The target is a DUF1033 family protein from Bacillaceae.

Target sequence: MKQTWTVLTTKSDAEPWWFFEGWERDIVSERKFESRQAALDAFLEEMKALKRQYPESKRKRENTIAFWNPEEISFCEACDDDLQLYHGLVIFEGNKPMDIHEEDIILEVNRTVGQV

Starting binder sequence: NEEFLRKLAEILRFLQAHGPRGLNAAGFAQLKEKNADLFARLSDEQQQILEDFVAGRFATNVQFFREFQAALPPEDRGLFEEHMEEALRERLQ

Modelled complex:
């Protein structure tokens, strides 16, 4: 049995922690790892890169983070309204959001992104 | 009450998972019959939003969720949101 960790990025009208039906269609990039530490390293690297690129960010727990520019919106014709676009960063362990226990990782995420 | 909101979130997740194409009028009627006590507690506005979703009148799951959440009393919206997140996370495989 092979354990897999995955770092995902998404672009969606929903924050990445919702996982509404069909959310997989919003995945922009997917990087798989066979090492927990390699996945965490990649996750932190991507978090820092996104933090430099987007003025706004928030998170649910340490494993799902939303980044956005308030000016990046998408007109939803069927909604007759503008929708905020979010750039999501997610880390999975197997099929579930990773339960992060590493105190140094937790501190780094909390220092970088505010919780909702 | 918290149990009511939790069951309500599970019903919304069920509707989103099956969508308009997966749940016809007979299937929705059966859902209402199986959950008659819960549906009896919904306002006319709340029930209409569910009917609108089944009829395919919402463009996205986010739109549906936000409309329904806004139809709840303000004091219930936060707890409902927490239950919705939990219900959706539990269905990940």
């Amino acid at each position: 049995m092979k354990q897999t960790w995955t770092v995902l990025t998404t672009k969606s009208d929903a924050e990445p922690w919702w996982f509404f039906e069909g959310w997989e269609r919003d995945i922009v990039s997917e990087r798989k790892f066979e090492s927990r530490q390699a996945a965490l390293d990649a996750f932190l690297e991507e978090m820092k890169a996104l933090k430099r690129q987007y003025p706004e960010s928030k998170r649910k727990r340490e494993n799902t983070i939303a980044f956005w520019n308030p000016e990046e919106i998408s007109f939803c014709e069927a909604c007759d309204d503008d929708l905020q676009l979010y750039h999501g960063l997610v880390i999975f362990e197997g099929n579930k959001p990773m339960d992060i226990h590493e105190e140094d990782i937790i501190l780094e995420v909390n220092r970088t992104v505010g919780q909702v | 009450n918290e149990e009511f909101l939790r069951k309500l979130a599970e019903i919304l997740r069920f509707l989103q998972a099956h969508g308009p194409r997966g749940l016809n009028a007979a299937g929705f009627a059966q859902l209402k019959e199986k959950n008659a006590d819960l549906f009896a507690r919904l306002s006319d506005e709340q029930q209409q939003i569910l009917e609108d979703f089944v009829a395919g009148r919402f463009a996205t799951n986010v739109q549906f969720f936000r409309e329904f959440q806004a139809a709840l009393p303000p004091e219930d919206r936060g707890l409902f949101e927490e239950h919705m997140e939990e219900a959706l996370r539990e269905r990940l495989q």

All structures and binding outcomes described here are computed predictions, not measurements.

## Mutant 1: Met84Trp

The starting binder, our first baseline, cannot be placed reliably on the target, so Met84 in its helix 5 has no known partners. With tryptophan there, the modelled interaction gets weaker, and the mutation is dropped. The placement is still uncertain, leaving no contacts to explain the result.

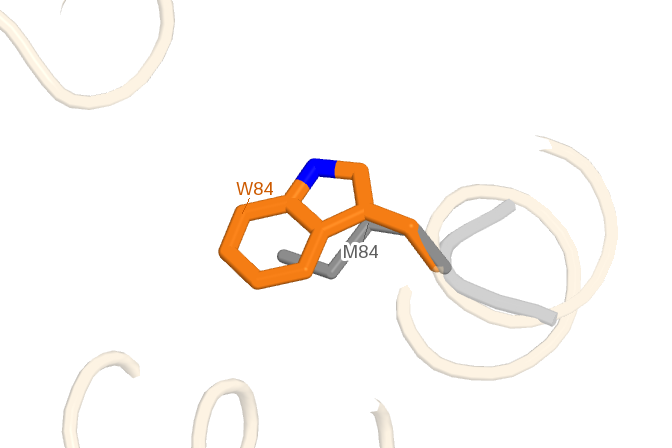
Met84Trp, with the old binder laid onto the new pose, in the close-up colours of gray for the old side chain, orange for the new and blue for target residues, none of which is near enough to draw here. Only one of the repeated predictions is pictured each time, with dashes for its possible hydrogen bonds; only those that persist from model to model count as bonds in the text.

## Mutant 2: Val62Ser/Arg66Asn

Val62 and Arg66 lie a turn apart in binder helix 4, also without assignable contacts. The mutant is predicted to bind worse and is set aside. It finds no dependable position on the target, so the effects of these small polar side chains cannot be traced.

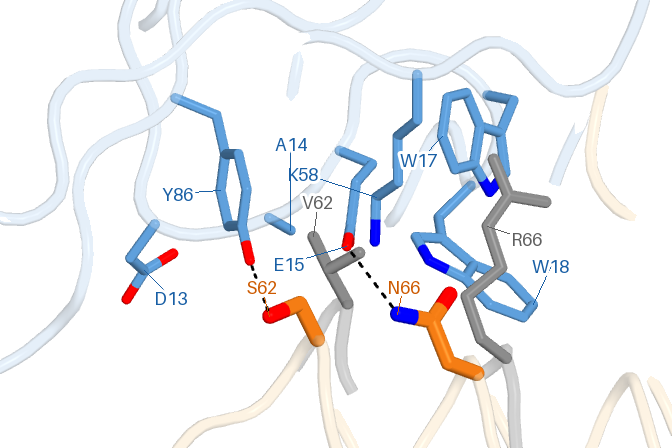
Val62Ser/Arg66Asn, with the old binder laid onto the new pose, near target residues including Asp13, Ala14, Glu15 and Trp18.

## Mutant 3: Leu92Phe

Leu92 sits near the end of binder helix 5, its partners likewise unknown. Phenylalanine makes the modelled interaction stronger, and this mutant becomes the baseline. The binder now adopts a defined pose, with the new ring against the target's Phe19, Phe92, Lys96 and Pro97. A broad aromatic face probably suits this patch of rings and lysine methylene groups, anchoring the helix where leucine could not.

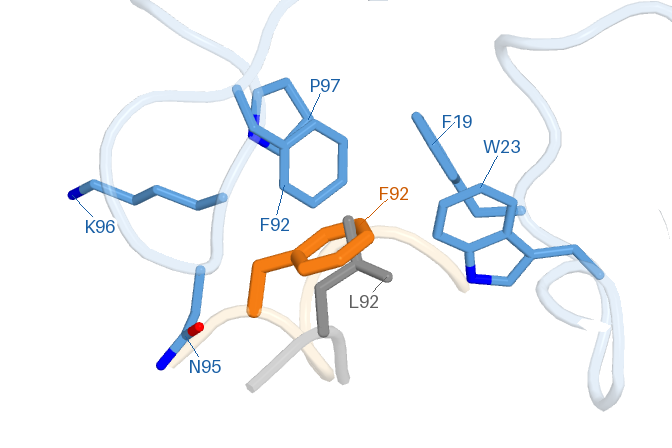
Leu92Phe among target Phe19, Trp23, Phe92, Asn95, Lys96 and Pro97.

## Mutant 4: Arg66Val/Glu67Arg

In binder helix 4, Arg66 forms a salt bridge with target Glu15, while Glu67 has no lasting partner. Predicted binding is essentially unchanged, so the baseline stays. Neither new side chain engages the target, and binder Thr60 loses its hydrogen bond to target Asp13. These polar links appear dispensable here, although the two mutations could be offsetting each other.

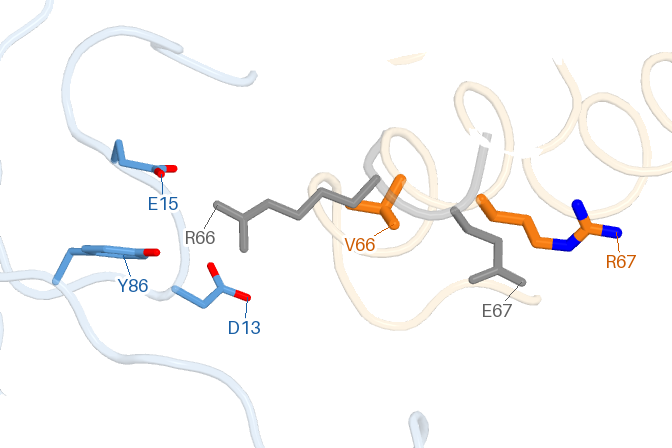
Arg66Val/Glu67Arg beside target Asp13, Glu15 and Tyr86.

## Mutant 5: Arg66Ser/Glu81Pro

This pair replaces binder Arg66, the partner of target Glu15, and Glu81 in helix 5, which rests against target Trp18. The modelled interaction gets much weaker, and the mutant is discarded. The defined pose disappears. Since mutant 4 managed without arginine, proline is the likelier culprit: lacking a backbone amide hydrogen, it may distort the helix that meets Trp18. A contribution from serine cannot be excluded.

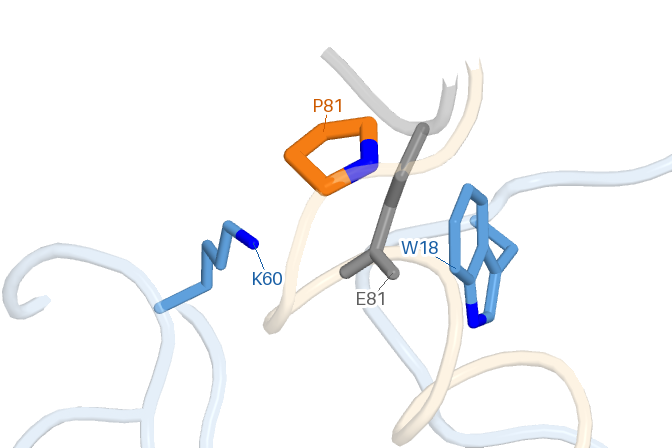
Glu81Pro, laid onto the earlier design's pose, with target Trp18 and Lys60.

## Mutant 6: Leu12Met/Val62Ala

Leu12 in binder helix 1 makes no steady contact, whereas Val62 in helix 4 touches target Asp13, Ala14 and Phe20. The mutant is predicted to bind better, and both mutations enter the baseline. Met12 stays out of the interface and Ala62 retains only Phe20, but binder Arg66 gains a salt bridge to target Asp13 and a hydrogen bond to its backbone. The smaller alanine may let helix 4 settle more comfortably against this loop, though methionine could also help indirectly.

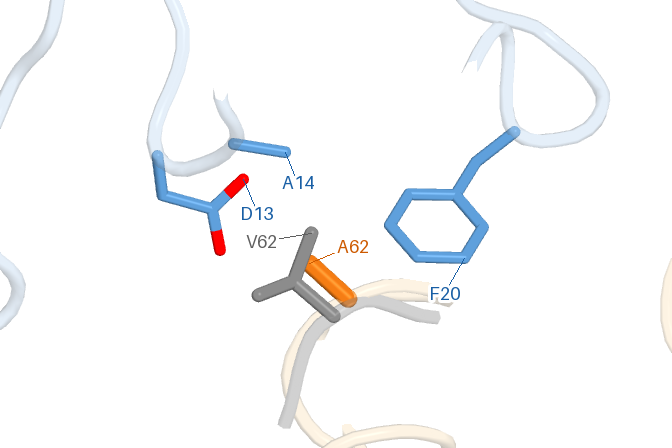
Val62Ala facing target Asp13, Ala14 and Phe20.

## Mutant 7: Gln63Phe/Glu85Tyr

Binder Gln63, in helix 4, touches target Cys79. Glu85, in helix 5, lies against target Trp18 and Lys60 and forms salt bridges with Lys60 and Arg61. The modelled interaction holds about level, and neither mutation is kept.

Phe63 still meets Cys79, while Tyr85 contacts target Trp17 and Lys60 but has no charge to pair. Binder Glu82 takes up a salt bridge with Lys60, and Ala62 reaches target Asp13 and Ala14. Such gains may balance the losses, which include binder Arg66's salt bridge to Asp13 and Met84's contact with Trp18.

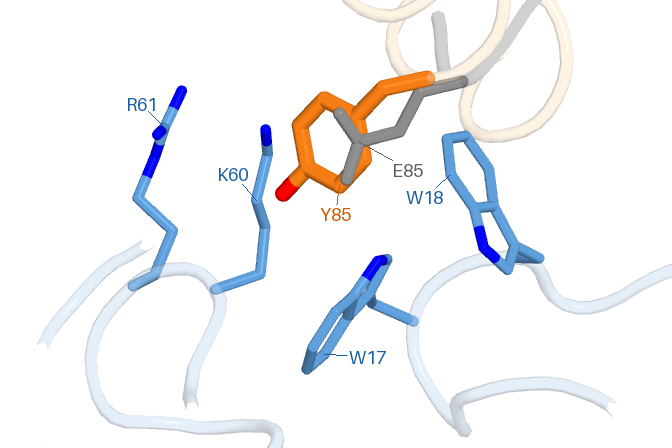
Glu85Tyr with target Trp17, Trp18, Lys60 and Arg61.

## Mutant 8: Gln16Leu/Phe92Glu

Gln16 in binder helix 1 touches target Phe20, and the binder's Phe92 occupies the patch formed by target Phe19, Phe92, Lys96 and Pro97. This mutant is predicted to bind far worse and is rejected. It no longer docks in a reliable way. Putting a carboxylate on that largely nonpolar patch probably removes the anchor gained in mutant 3, although Gln16Leu may share the blame.

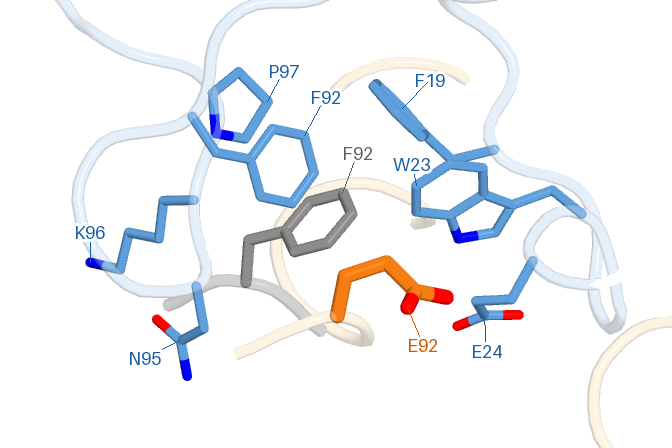
Phe92Glu near target residues including Phe19, Phe92, Lys96 and Pro97.

## Mutant 9: Phe65Arg

Phe65 projects from binder helix 4 onto target Trp18 and Phe20. With arginine in its place, the modelled interaction gets much weaker, so phenylalanine stays. This single change is enough to leave the pose unresolved. Arginine can stack on aromatic rings, but burying its charge is costly, and it probably cannot replace the snug nonpolar fit of phenylalanine.

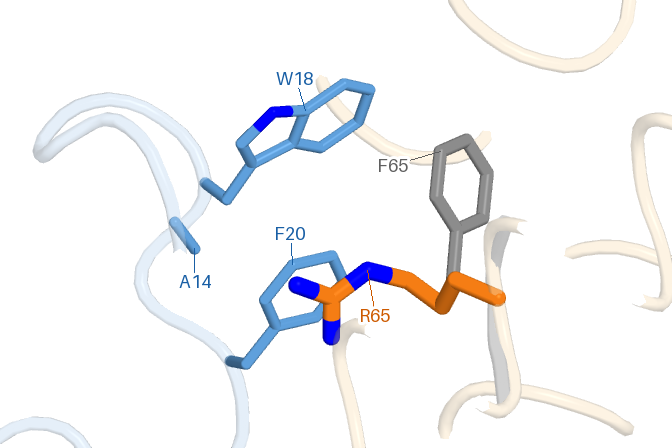
Phe65Arg, laid onto the earlier design's pose, with target Ala14, Trp18 and Phe20.

## Mutant 10: Thr60Ser/Glu67Arg

Thr60, in the binder loop before helix 4, touches target Asp13 and hydrogen-bonds to it; Glu67 has no regular partner. Predicted binding gets better, making this the new baseline. Ser60 preserves the hydrogen bond, while Arg67 makes no steady contact. Elsewhere, binder Ala62 meets Asp13, and target Glu21 gains a salt bridge from binder Arg13 and a backbone hydrogen bond from Gln16. Binder Arg89 loses contact with target Arg61.

Removing threonine's methyl group may ease the fit, and arginine may complement the acidic target surface from a distance. Neither mutation is tested alone, so the credit is shared.

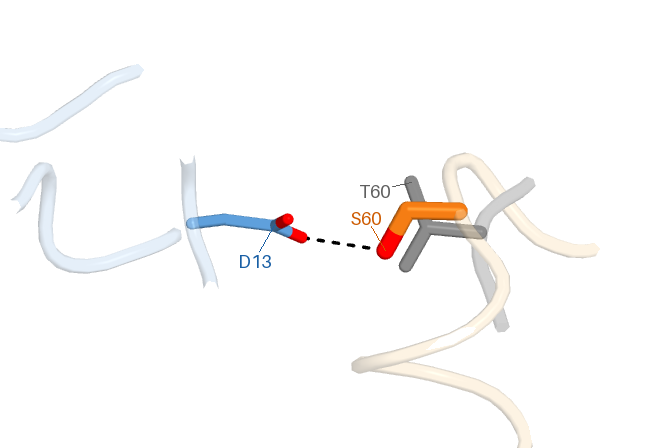
Thr60Ser next to target Asp13.

## Mutant 11: Arg21Gly/Asn61Pro

Arg21 lies in a binder loop with no stable target contact. Asn61, at the start of helix 4, touches target Phe20 and hydrogen-bonds to the backbone of Glu21. The modelled interaction gets stronger, and both mutations are carried forward.

Gly21 remains unengaged, and Pro61 keeps the Phe20 contact without the hydrogen bond. Binder helix 1 loses several links to target Glu21, but helix 5 gains salt bridges from Glu85 to target Arg61 and from Arg91 to target Glu24. Proline fits well at the beginning of a helix, where no amide hydrogen is needed, and may stiffen it, though glycine's share in the gain is unknown.

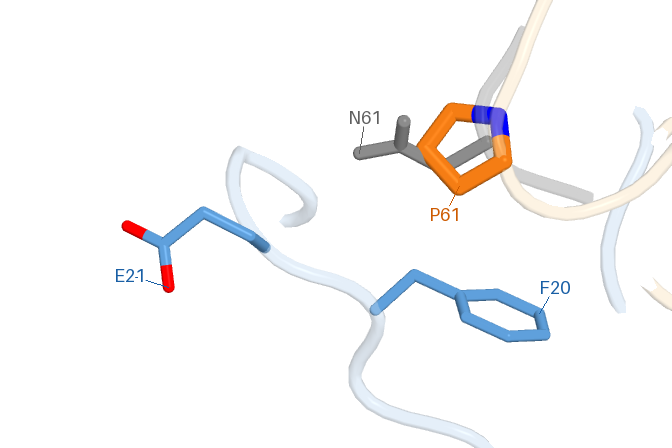
Asn61Pro beside target Phe20 and Glu21.

## Mutant 12: Gln48Glu

Gln48 in binder helix 3 has no persistent contact with the target. The mutant is predicted to bind about as well as the baseline and is not adopted. Glu48 finds no partner either, and binder Ala59 picks up a contact with target Cys76. The added charge is probably too remote to matter.

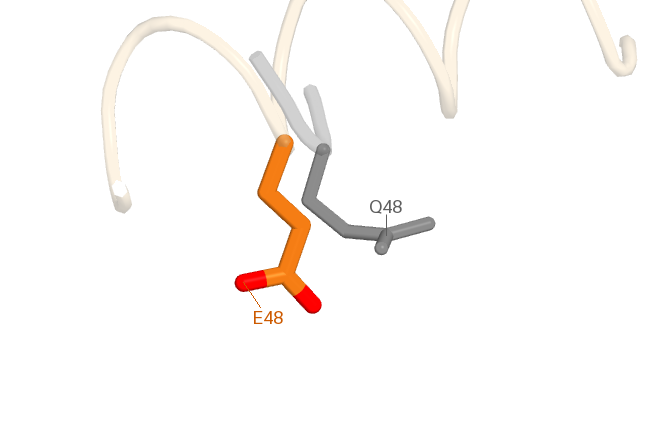
Gln48Glu, with no target residue near enough to draw.

## Mutant 13: Leu38Phe/Arg66Val

Leu38 in binder helix 2 is outside the interface, while Arg66 bonds to the backbone of target Asp13 and pairs with Glu15. The modelled interaction is little changed, and the baseline stands. Phe38 makes no steady contact, but Val66 meets target Leu83. Neighbouring contacts shift, with binder Phe58, Gln63 and Arg67 reaching target Ala78, Cys76 and Cys79, respectively. This packing may compensate for the lost polar bonds.

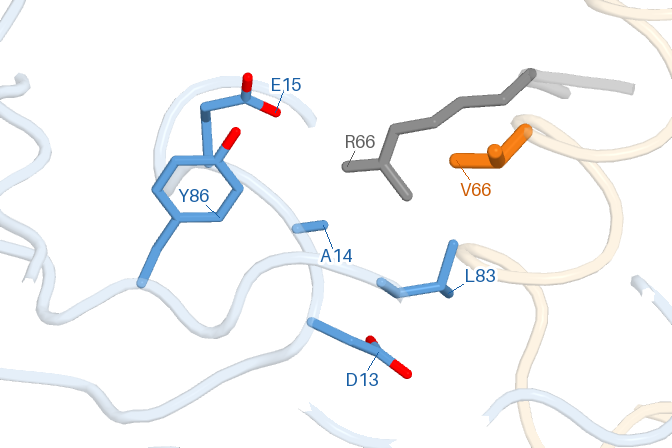
Arg66Val with target Asp13, Ala14, Glu15, Leu83 and Tyr86.

## Mutant 14: Asp37Glu/Gln48Glu

Neither Asp37 in binder helix 2 nor Gln48 in helix 3 engages the target. Predicted binding is neither better nor worse to any clear degree, so the pair is left behind. The glutamates stay unpartnered, and binder Ala59 again touches target Cys76. Mild changes away from the interface seem to have little influence.

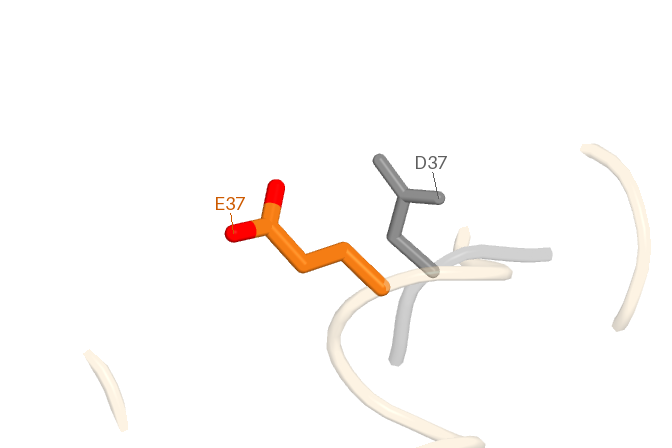
Asp37Glu, with no target residue within drawing range.

## Mutant 15: Arg66Val/His83Phe

Binder Arg66, which holds target Asp13 and Glu15, now changes together with His83, a helix 5 residue without a steady partner. The modelled interaction stays about as strong, and the baseline is retained. Phe83 adds no contact, Val66 again lies against target Leu83, and binder Gln63 gains a hydrogen bond to Asp13. Position 66 thus appears to accommodate either charge pairing or nonpolar packing.

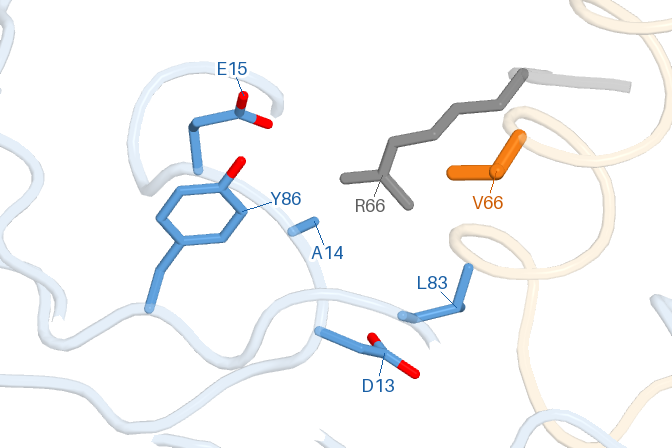
Arg66Val near target Asp13, Ala14, Glu15, Leu83 and Tyr86.

## Mutant 16: Pro61Ile/Leu88Trp

Binder Pro61 touches target Phe20, and Leu88 in helix 5 nestles against target Trp18 and Phe20. The mutant is predicted to bind much worse and is not kept. Ile61 contacts Phe20 and Glu21, but Trp88 leaves leucine's partners for target Phe19. Also lost are binder Gln16's hydrogen bond to target Glu21 and Arg91's salt bridge to target Glu24. Tryptophan may be too bulky for leucine's place, although removing proline could also hurt.

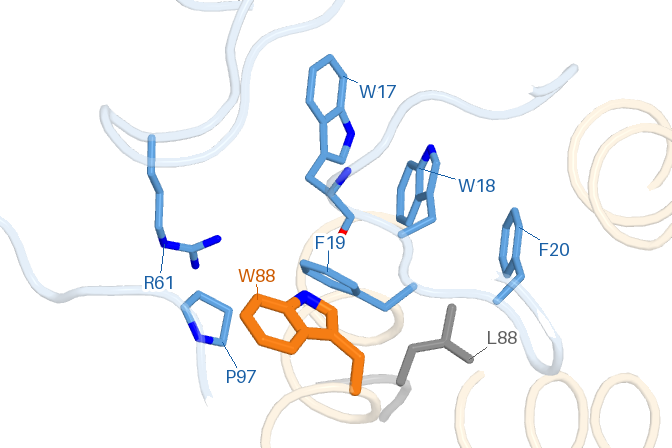
Leu88Trp among target Trp17, Trp18, Phe19, Phe20, Arg61 and Pro97.

## Mutant 17: Glu85Asp/Leu88Trp

Binder Glu85 touches target Trp18 and pairs with Lys60 and Arg61, while Leu88 sits against Trp18 and Phe20. The modelled interaction gets far weaker, and the baseline is unchanged. The shorter Asp85 keeps the Arg61 salt bridge and still touches Lys60, but loses the Lys60 pairing and the Trp18 contact. Trp88 hydrogen-bonds to the backbone of target Trp17 and contacts Phe19, Arg61 and Pro97.

Both mutants carrying Trp88 give up this position's contacts with Trp18 and Phe20. That points to tryptophan as the likely cause, without isolating it, and suggests that new contacts cannot make up for a poor fit here.

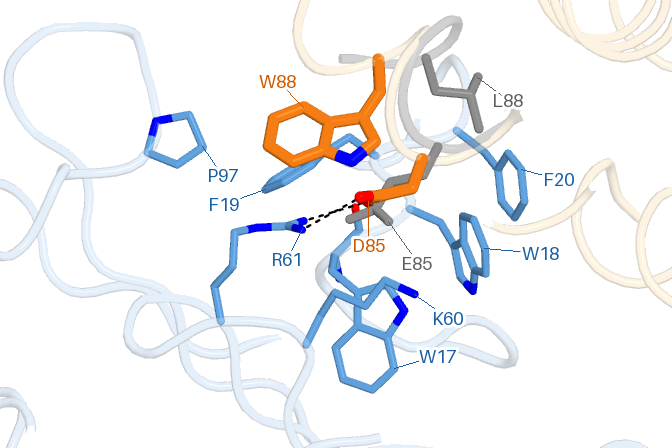
Glu85Asp/Leu88Trp with target residues including Trp17, Trp18, Phe20, Lys60 and Arg61.

## What the target favors

The best design is mutant 11, which carries Leu12Met/Arg21Gly/Thr60Ser/Asn61Pro/Val62Ala/Glu67Arg/Leu92Phe. It has a confidently modelled interface and is predicted to bind far better than the starting binder.

Final binder sequence: NEEFLRKLAEIMRFLQAHGPGGLNAAGFAQLKEKNADLFARLSDEQQQILEDFVAGRFASPAQFFRRFQAALPPEDRGLFEEHMEEALRERFQ

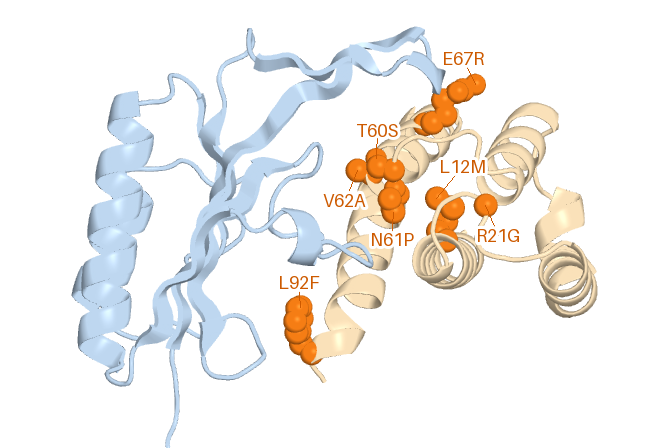
The final complex, with the target in pale blue, the binder in pale orange and side chains that differ from the start as orange spheres.

The predictions favor a binder whose helices 4 and 5 enclose the target's aromatic loop, Trp18 to Phe20. The clearest preferences are for phenylalanine at binder position 65, against Trp18 and Phe20, and at position 92, against target Phe19, Phe92, Lys96 and Pro97. Medium-sized Leu88 appears to suit the space between Trp18 and Phe20, with binder Glu81 and Met84 also covering Trp18. Compact Ser60, Pro61 and Ala62 are favored at the start of helix 4, though each arrived with a second mutation.

Around this core, binder Glu85 pairs with target Lys60 and Arg61, Arg91 with target Glu21 and Glu24, and Arg66 with target Glu15, while Gln16 and Ser60 supply hydrogen bonds. This polar rim seems more forgiving, since mutants with valine at 66 or tyrosine at 85 hold their predicted binding. The predictions argue against charge at binder position 65 and, less conclusively because other mutations accompanied them, against glutamate at 92, tryptophan at 88 and proline at 81 within helix 5.